Target, a DUF4902 domain-containing protein from Betaproteobacteria: MLHLELKENIEATFGAAHDVSVTLCRDAIEVSLPNGVALLVRIAERDEYAMHWRWGEAEMSIDTAPLHRGLGTYPNHLHTPDGRVLADPITEIGAQPWQNVRTLIERLLTQPLLGYESRFVYGTLEASQPQTSACANA

Starting binder, a 94-residue minibinder: QSFAEEVERYLSRGEITPEVFRWLLRMFGGRRFPGLDRFFEMSPEEAAEFLEAVRSRNDESLEALVRAAQALRRGDEEEARRAIRELIEILRRQ

Co-folded model of the target and the binder:
């Protein structure tokens, strides 16, 4: 229900006007943006979610895993393409899921990496990471 | 597998605590582990009884999950990581 509602809202807001497409998965949605961003959104609760996206070789994510107690936005945080963990500049814990998803998509349409460029990974380029898909083949 | 791949991602990013593992199971475990909270709330005695029952059923993934949760509860990071890797391997074989 929630992910279906998100799919419908994304299509209504961004569909034909921005050439944005959405695939509904069992417990997630995959969103394709016209600039090549592939975004995966998985929301269990208003305070338990993960939003992961890829643009070319760069990967970024926002999630609520309770790992980073020192950040002002704890538990939600941002993973940059070069491996830093920063305060979450986009989502608000406990906000309506659609509000958080809309804000993220609006920013990704113009800034796929939110202004955080991929620079280097600890002196050498790391091997490519496995691609993640939430959509089951069923 | 989506769960196995995501667990590997988060394992590489930091310390695994009971809270983080519970979050991972909730976010990426789907409906594979119903009644998830019980595995983090069992007493050592209850867990030992449960593990015997699970072993008699040869449910490898549930055994690994309970071992991981119990290891995390007692602060045994090495055993917890071993059990979690075992769970990932079991799920990849399926």
């Amino acid at each position: 229900m929630l992910h279906l509602e998100l799919k419908e809202n994304i299509e209504a807001t961004f569909g034909a006007a921005h050439d944005v497409s959405v695939t509904l998965c069992r417990d997630a949605i995959e969103v394709s943006l016209p600039n090549g961003v592939a975004l995966l959104v998985r929301i269990a609760e208003r305070d338990e979610y993960a939003m992961h996206w890829r643009w070319g070789e760069a990967e970024m994510s926002i999630d609520t895993a309770p790992l980073h107690r020192g950040l002002g936005t704890y538990p939600n945080h941002l993973h940059t393409p070069d491996g830093r963990v920063l305060a979450d500049p986009i989502t608000e814990i406990g906000a309506q899921p659609w509000q958080n998803v809309r804000t993220l998509i609006e920013r990704l349409l113009t800034q796929p990496l939110l202004g955080y460029e991929s620079r280097f990974v600890y002196g050498t380029l790391e091997a490519s990471q496995p691609q993640t898909s939430a959509c089951a083949n069923a | 597998q989506s769960f196995a791949e995501e667990v590997e991602r988060y394992l590489s990013r930091g310390e695994i605590t009971p809270e983080v593992f519970r979050w991972l199971l909730r976010m990426f475990g789907g409906r594979r582990f119903p009644g998830l909270d019980r595995f983090f709330e069992m007493s050592p005695e209850e867990a030992a009884e449960f593990l015997e029952a699970v072993r008699s059923r040869n449910d490898e993934s549930l055994e690994a999950l309970v071992r991981a949760a119990q290891a995390l509860r007692r602060g045994d990071e090495e055993e917890a990581r071993r059990a979690i890797r075992e769970l990932i391997e079991i799920l990849r074989r399926q």

The site on the target combined strand residues (R42, A44, E45, E48, Y49, A50, H52, D63, H77 and H79) with loop residues D27 and T64 through H68. In the starting model, binder helix 1 placed R9 against target H52, Y10 against D63, and R13 against D63 and H79. From binder helix 2, V20 and W23 lay on the target's T64–L67 stretch, R26 paired with target E45 and E48, and M27 and F28 met the strands around target R42.

All structures and binding changes here came from computational prediction, and none was measured. Each mutant carried swaps in the binder and was compared with the parent sequence, the best design up to that point.

## Mutant 1: V20S, W23N

The V20S/W23N mutant's predicted affinity for the target decreased sharply. Binder V20 had rested on target P66 and L67, while W23 had covered target D63 through P66 and hydrogen-bonded to T64. With two small polar side chains in their place, the binder could not be positioned reliably. Loss of nonpolar cover over the loop was a likely cause, though the two swaps' shares could not be separated.

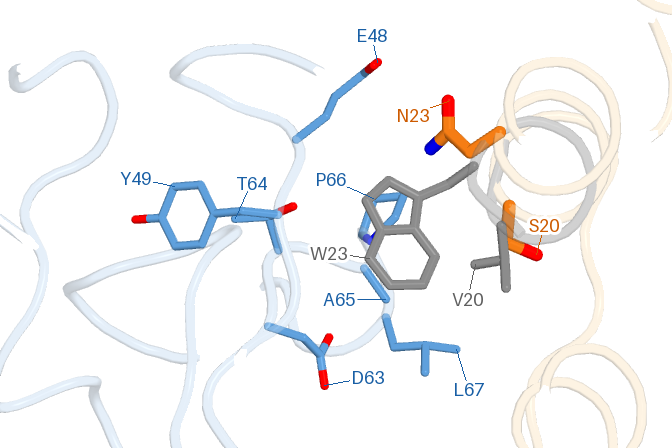
V20S and W23N laid onto the parent's pose near target D63 through L67, with old side chains gray, new ones orange and target residues blue. Here and below, any dashes link polar atoms that lie close in one sampled model; the text counts only contacts that most of the models share.

## Mutant 2: V20K

According to the model, V20K likely diminished binding. The valine's contact with target P66 and L67 gave way to an uncertain binding pose. Proline and leucine offer no partner for a charge, so lysine was probably a poor match for this patch.

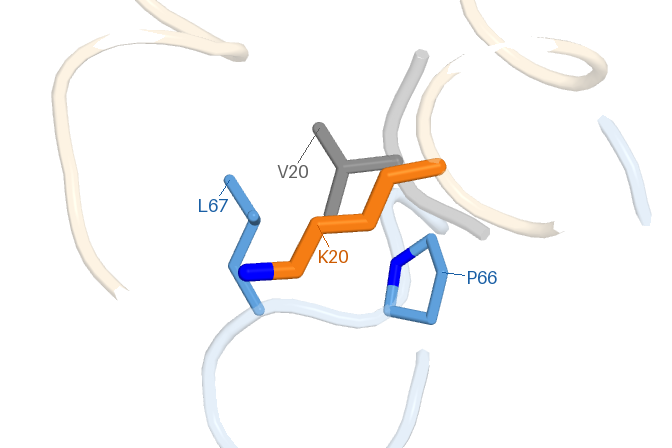
V20K beside target P66 and L67.

## Mutant 3: Y10R, I84L

Y10R with I84L was predicted to enhance affinity relative to the parent sequence. Binder Y10 had leaned on target D63 and hydrogen-bonded to it; R10 formed a salt bridge there instead, and the pose shifted. Position 84, in binder helix 5, made no consistent target contact as either residue. This comparison alone could not assign the gain to either swap. Both were carried forward.

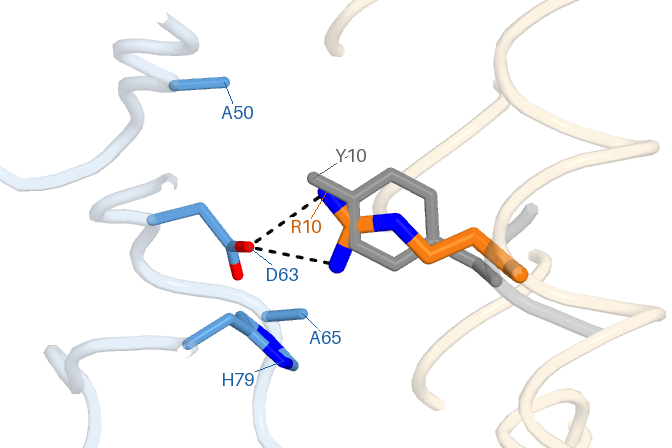
Y10R among target A50, D63, A65 and H79.

## Mutant 4: W23K

With W23K in place, the binder was predicted to hold the target far more loosely. In the new parent sequence, W23 touched target A50 as well as D63 through P66, and still hydrogen-bonded to T64. The mutant had no dependable pose. Lysine can donate hydrogen bonds, but its thin, flexible chain presumably could not replace the broad face of the indole ring.

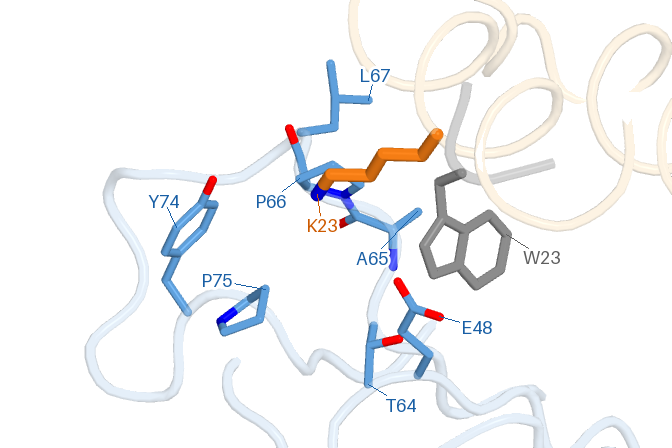
W23K laid onto the parent's pose, near target E48 and T64 through L67.

## Mutant 5: W23L

The W23L mutant's computed affinity fell steeply. Where tryptophan had spanned target A50 and D63 through P66, leucine left the model unable to settle on a complex. Hydrophobicity alone therefore seemed insufficient: leucine is smaller, is not flat, and has no side-chain donor for target T64.

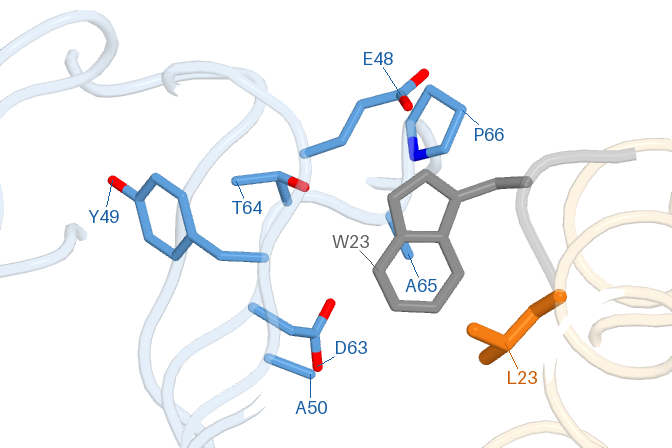
W23L laid onto the parent's pose, between target E48 through A50 and D63 through P66.

## Mutant 6: S2Y, M27Y

The model indicated that S2Y with M27Y likely diminished binding greatly. Binder position 2, in a loop, traded a hydrogen bond to target R42 for contact with target C25, A28 and L40. Binder Y27 kept methionine's contacts with target R42, E48 and Y49, reached A50, and added backbone-mediated hydrogen bonds with R42 and A50. Binder R13 also gained a hydrogen bond to target H79, and binder E19 met target P66.

Against these additions, binder V20 lost target P66 and binder W23 lost target A50. The added bulk may have unseated helix 2, though the contacts did not fully explain so large a drop.

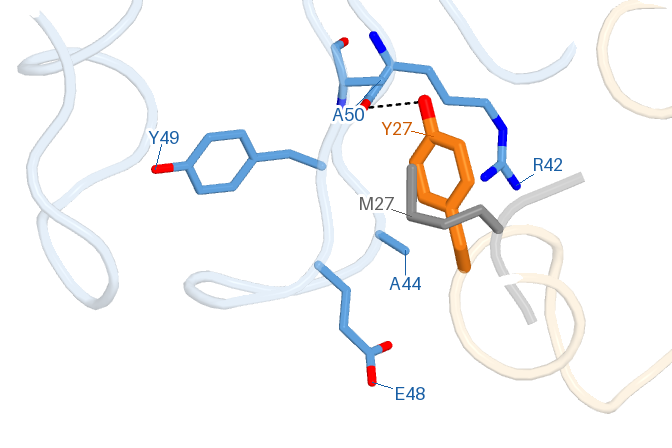
M27Y among target R42, A44, E48, Y49 and A50.

## Mutant 7: R10H, R13S

Compared with the parent sequence, R10H with R13S was predicted to reduce affinity. Binder R10's salt bridge to target D63 and R13's contact with target H79 disappeared, leaving H10 grazing target A65 and L67, and S13 grazing L67. The pose shifted: binder R26 gained a salt bridge to target E45, while binder S2 and E15 lost target R42 and L67, respectively. The shorter side chains probably left helix 1 with too little reach toward the strands.

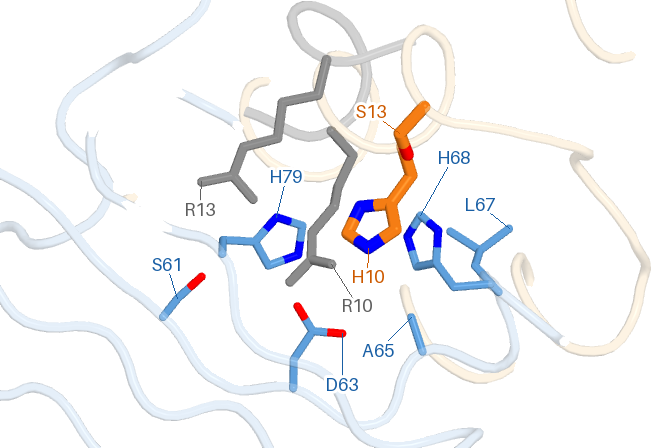
R10H and R13S near target D63, A65, L67, H68 and H79.

## Mutant 8: W23Y

Once W23Y was introduced, the modelled binder bound more loosely. Tyrosine still lay on target T64, A65 and P66, but lost A50 and D63, and its hydrogen bond went to the backbone of target Y49 instead of T64. The penalty was milder than with lysine or leucine, suggesting that a flat aromatic ring did part of tryptophan's job.

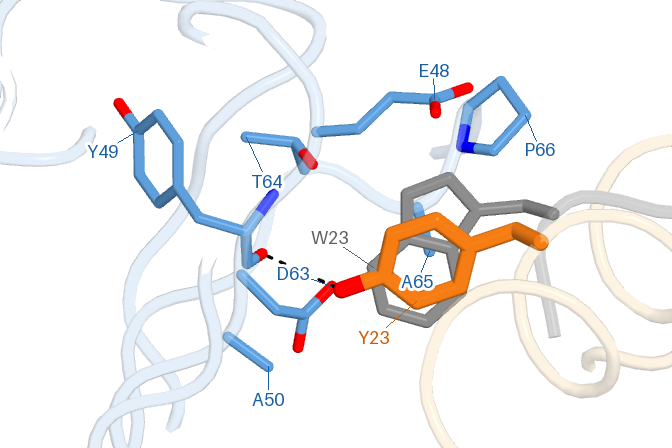
W23Y with target E48 through A50 and D63 through P66.

## Mutant 9: R13N, T17K

The R13N/T17K mutant's predicted affinity decreased. Binder R13 had rested on target H79, and T17, in a binder loop, had brushed target L67. Neither replacement kept a lasting contact, although binder E19 picked up target P66. As in mutant 7, a short residue at position 13 accompanied a loss, but a second swap again blurred the cause.

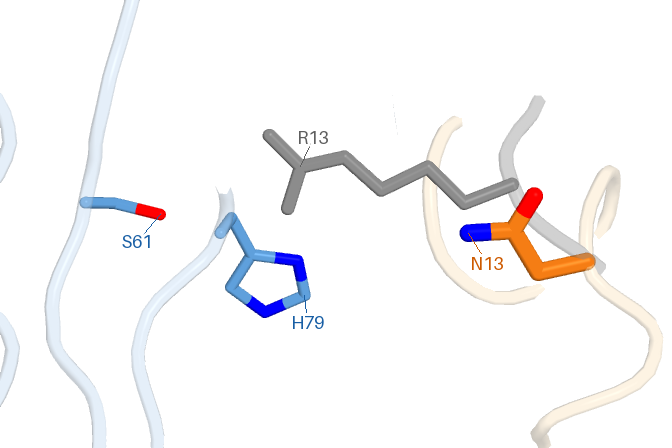
R13N near target S61 and H79.

## Mutant 10: W23R, F28Y

By the model's account, W23R with F28Y likely weakened binding severely. Binder W23 had bridged target A50 and the loop, and F28 had lain against target R42; the mutant yielded no trustworthy pose. Given the single swaps at position 23, losing tryptophan could have been enough, so the effect of F28Y remained unknown.

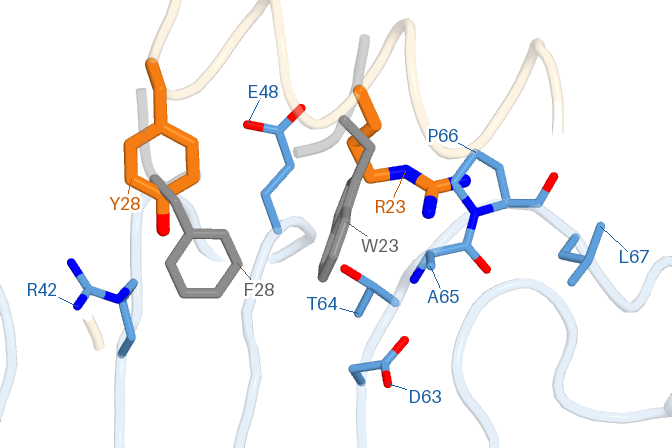
W23R and F28Y laid onto the parent's pose, near target R42, E48 and D63 through L67.

## Mutant 11: M27Q

M27Q was predicted to lower affinity relative to the parent sequence. Methionine had contacted target R42, E48 and Y49, whereas glutamine kept only Y49. The two side chains are similar in length, which pointed to polarity as the problem. Although target R42 and E48 are charged, their carbon stems can offer a nonpolar surface.

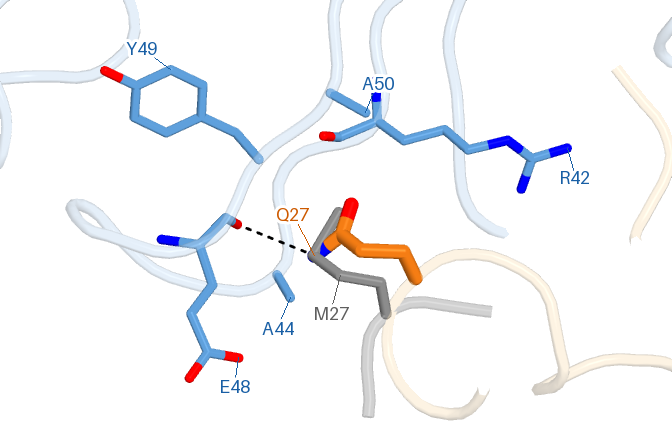
M27Q among target R42, A44, E48, Y49 and A50.

## Mutant 12: R9Y, W23R

Carrying R9Y and W23R, the binder was expected to bind much more loosely. Binder R9 had only skimmed target H52, while W23 had made extensive contact with target A50 and D63 through P66. No reliable complex emerged. The resemblance to mutant 10 implicated the shared W23R swap, without isolating it.

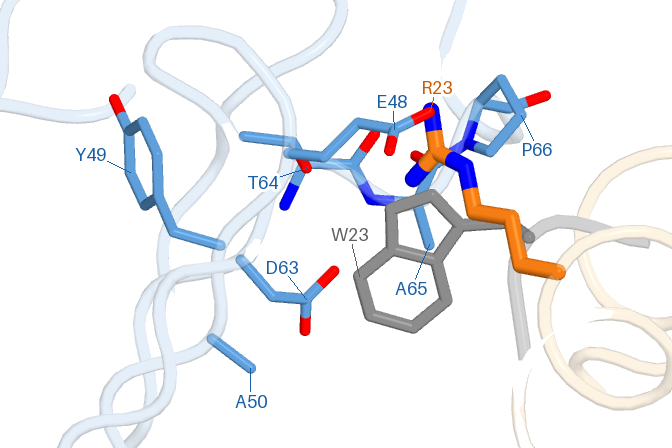
W23R laid onto the parent's pose, with target E48 through A50 and D63 through P66.

## Mutant 13: W23M

The W23M mutant's modelled affinity dropped sharply. Tryptophan's fit against target A50 and the loop gave way to an ill-defined placement. Methionine is nonpolar and adaptable, yet it fared like leucine, supporting the inference that this surface called for a large, rigid ring.

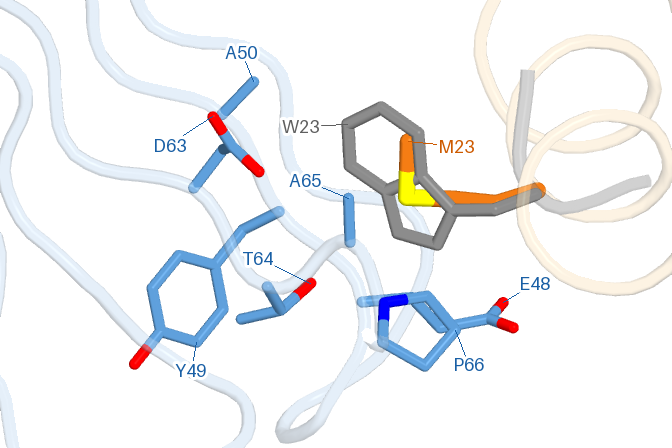
W23M near target E48 through A50 and D63 through P66.

## Mutant 14: R10Y

According to the model, R10Y likely enhanced binding. The salt bridge to target D63 was replaced by tyrosine contacts with target A65 and L67, suggesting that covering these nonpolar residues was worth more than the charge pair. The mutant became the parent sequence.

It differed from the start only by I84L, so the predicted gain over the start belonged to that swap, and mutant 3 had apparently improved despite its arginine. Interface contacts did not explain the benefit of binder L84.

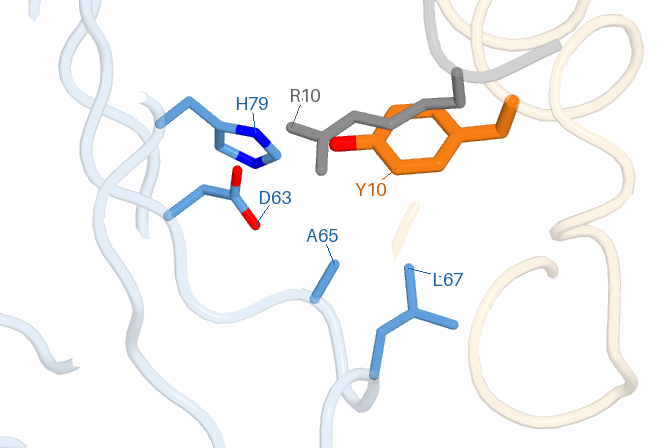
R10Y among target D63, A65, L67 and H79.

## Mutant 15: R13E, M27V

Set against the parent sequence, R13E with M27V was predicted to enhance affinity. Binder R13 had by then been only grazing target H79. E13 lay against target L67, H68 and H79 and hydrogen-bonded to both histidines, although it sat near the like charge of target D63. Binder V27 retained target R42, E48 and Y49 but gave up methionine's contact with A50.

Elsewhere, binder Y10 regained its contact and hydrogen bond with target D63, binder W23 reached target E48, and binder E15 lost target L67. Histidines can donate hydrogen bonds to a carboxylate, and a compact valine may have let its neighbors settle, but neither swap was tested alone. Both were carried forward.

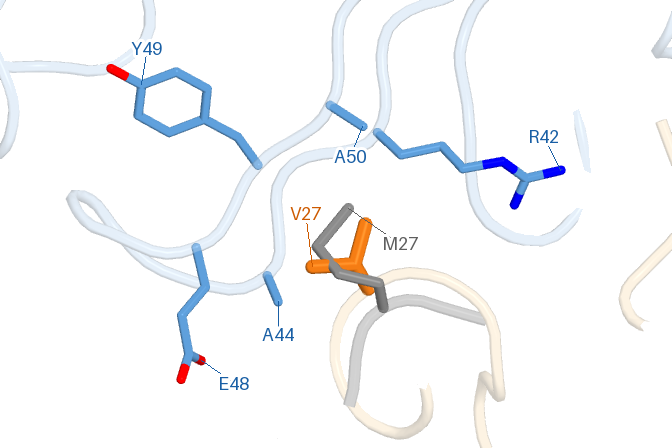
M27V among target R42, A44, E48, Y49 and A50.

## Mutant 16: V20I, F28H

With V20I and F28H, the binder was predicted to bind more loosely. I20 touched target P66 and L67 just as valine had, but H28 made only glancing contact with target R42 and A50, where phenylalanine had sat firmly. Binder Y10 also stopped resting on target D63, and binder E13 lost target H79. The smaller, more polar ring at position 28 was a plausible cause, though extra bulk at position 20 could have contributed.

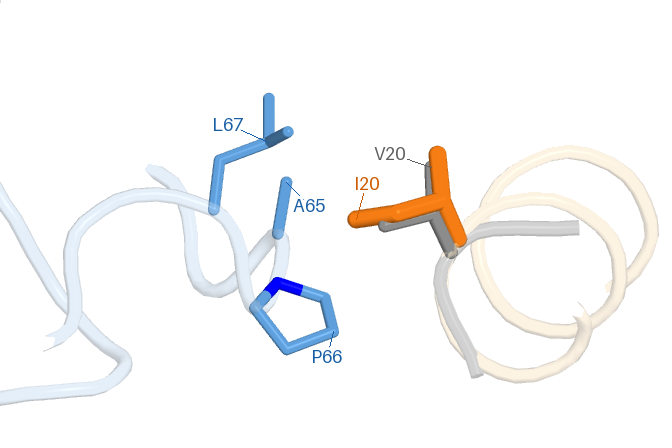
V20I beside target A65, P66 and L67.

## Mutant 17: R9P, V27L

The R9P/V27L mutant's computed affinity was roughly maintained. P9 lost arginine's faint contact with target H52, while L27 added target A44 and A50 to valine's contacts. Binder E6 gained a salt bridge to target R42, but binder Y10 lost its hydrogen bond to target D63 and binder F28 lost target A50. Proline tends to disturb helices, so a cost there might have offset a gain from leucine, or both swaps might have been neutral. The parent sequence was kept.

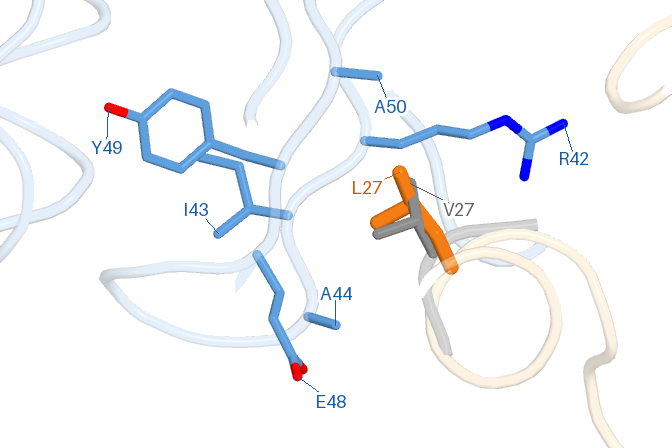
V27L with target R42 through A44 and E48 through A50.

## Mutant 18: E13F

The model suggested that E13F likely had little effect on binding. Phenylalanine kept contact with target H79 but lost L67, H68 and both histidine hydrogen bonds. It also removed the like charge near target D63, and binder E19 gained a salt bridge to target R69. These changes may have balanced, and glutamate's hydrogen bonds appeared dispensable. The parent sequence stayed unchanged.

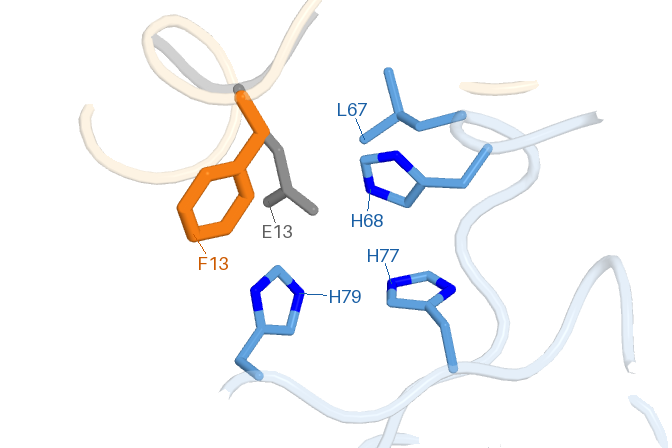
E13F among target L67, H68, H77 and H79.

## Mutant 19: W23E, V27E

W23E with V27E was predicted to reduce affinity greatly relative to the parent sequence. Binder W23 and V27 had both touched target E48, and W23 had also covered target A50 and D63 through P66. The mutant could not be placed with confidence. Besides removing the indole, the swaps put negative charges where they would face target E48 and D63, which probably added repulsion.

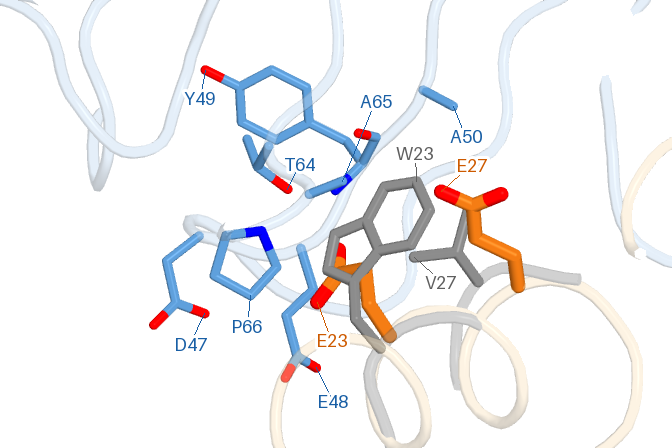
W23E and V27E laid onto the parent's pose, near target D47 through A50 and T64 through P66.

## The best design and what the target favored

Mutant 15 was the best design overall: QSFAEEVERYLSEGEITPEVFRWLLRVFGGRRFPGLDRFFEMSPEEAAEFLEAVRSRNDESLEALVRAAQALRRGDEEEARRALRELIEILRRQ

It carried R13E, M27V and I84L relative to the start. Its predicted binding was far better, and its interface was modelled with confidence.

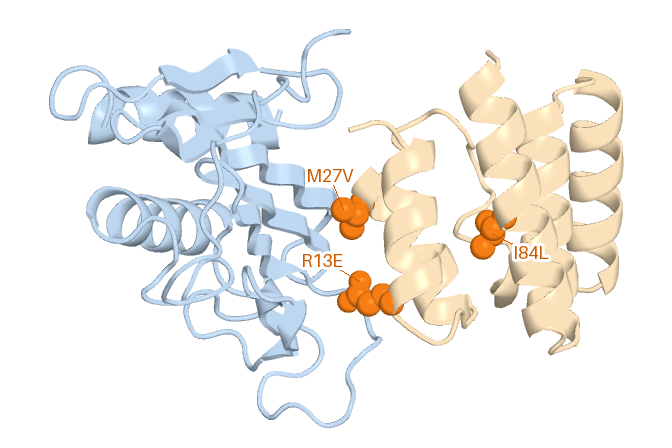
The final complex, with the target pale blue, the binder pale orange and side chains that differ from the start shown as orange spheres.

The predictions favored an interface built around binder W23, whose ring spanned the target's strands and T64–P66 loop and hydrogen-bonded to T64. Beside it they favored nonpolar binder residues: valine at 20 on target P66 and L67, an aliphatic side chain at 27 against target R42, E48 and Y49, and, less certainly, phenylalanine at 28 on target R42 and A50. Binder R22 paired with target E48, and R26 with target E45 and E48, though neither arginine was varied.

On binder helix 1, the predictions preferred tyrosine to arginine at 10. At 13 they accepted glutamate or phenylalanine, both of which reached target H79. Leucine at binder position 84 was favored without any steady target contact.

The predictions argued most strongly against replacing binder W23, even with another aromatic or hydrophobic residue. They also disfavored lysine at 20 and glutamine at 27. On the weaker evidence of paired swaps, they counted against short polar residues at 13, tyrosine or glutamate at 27, and histidine at 28.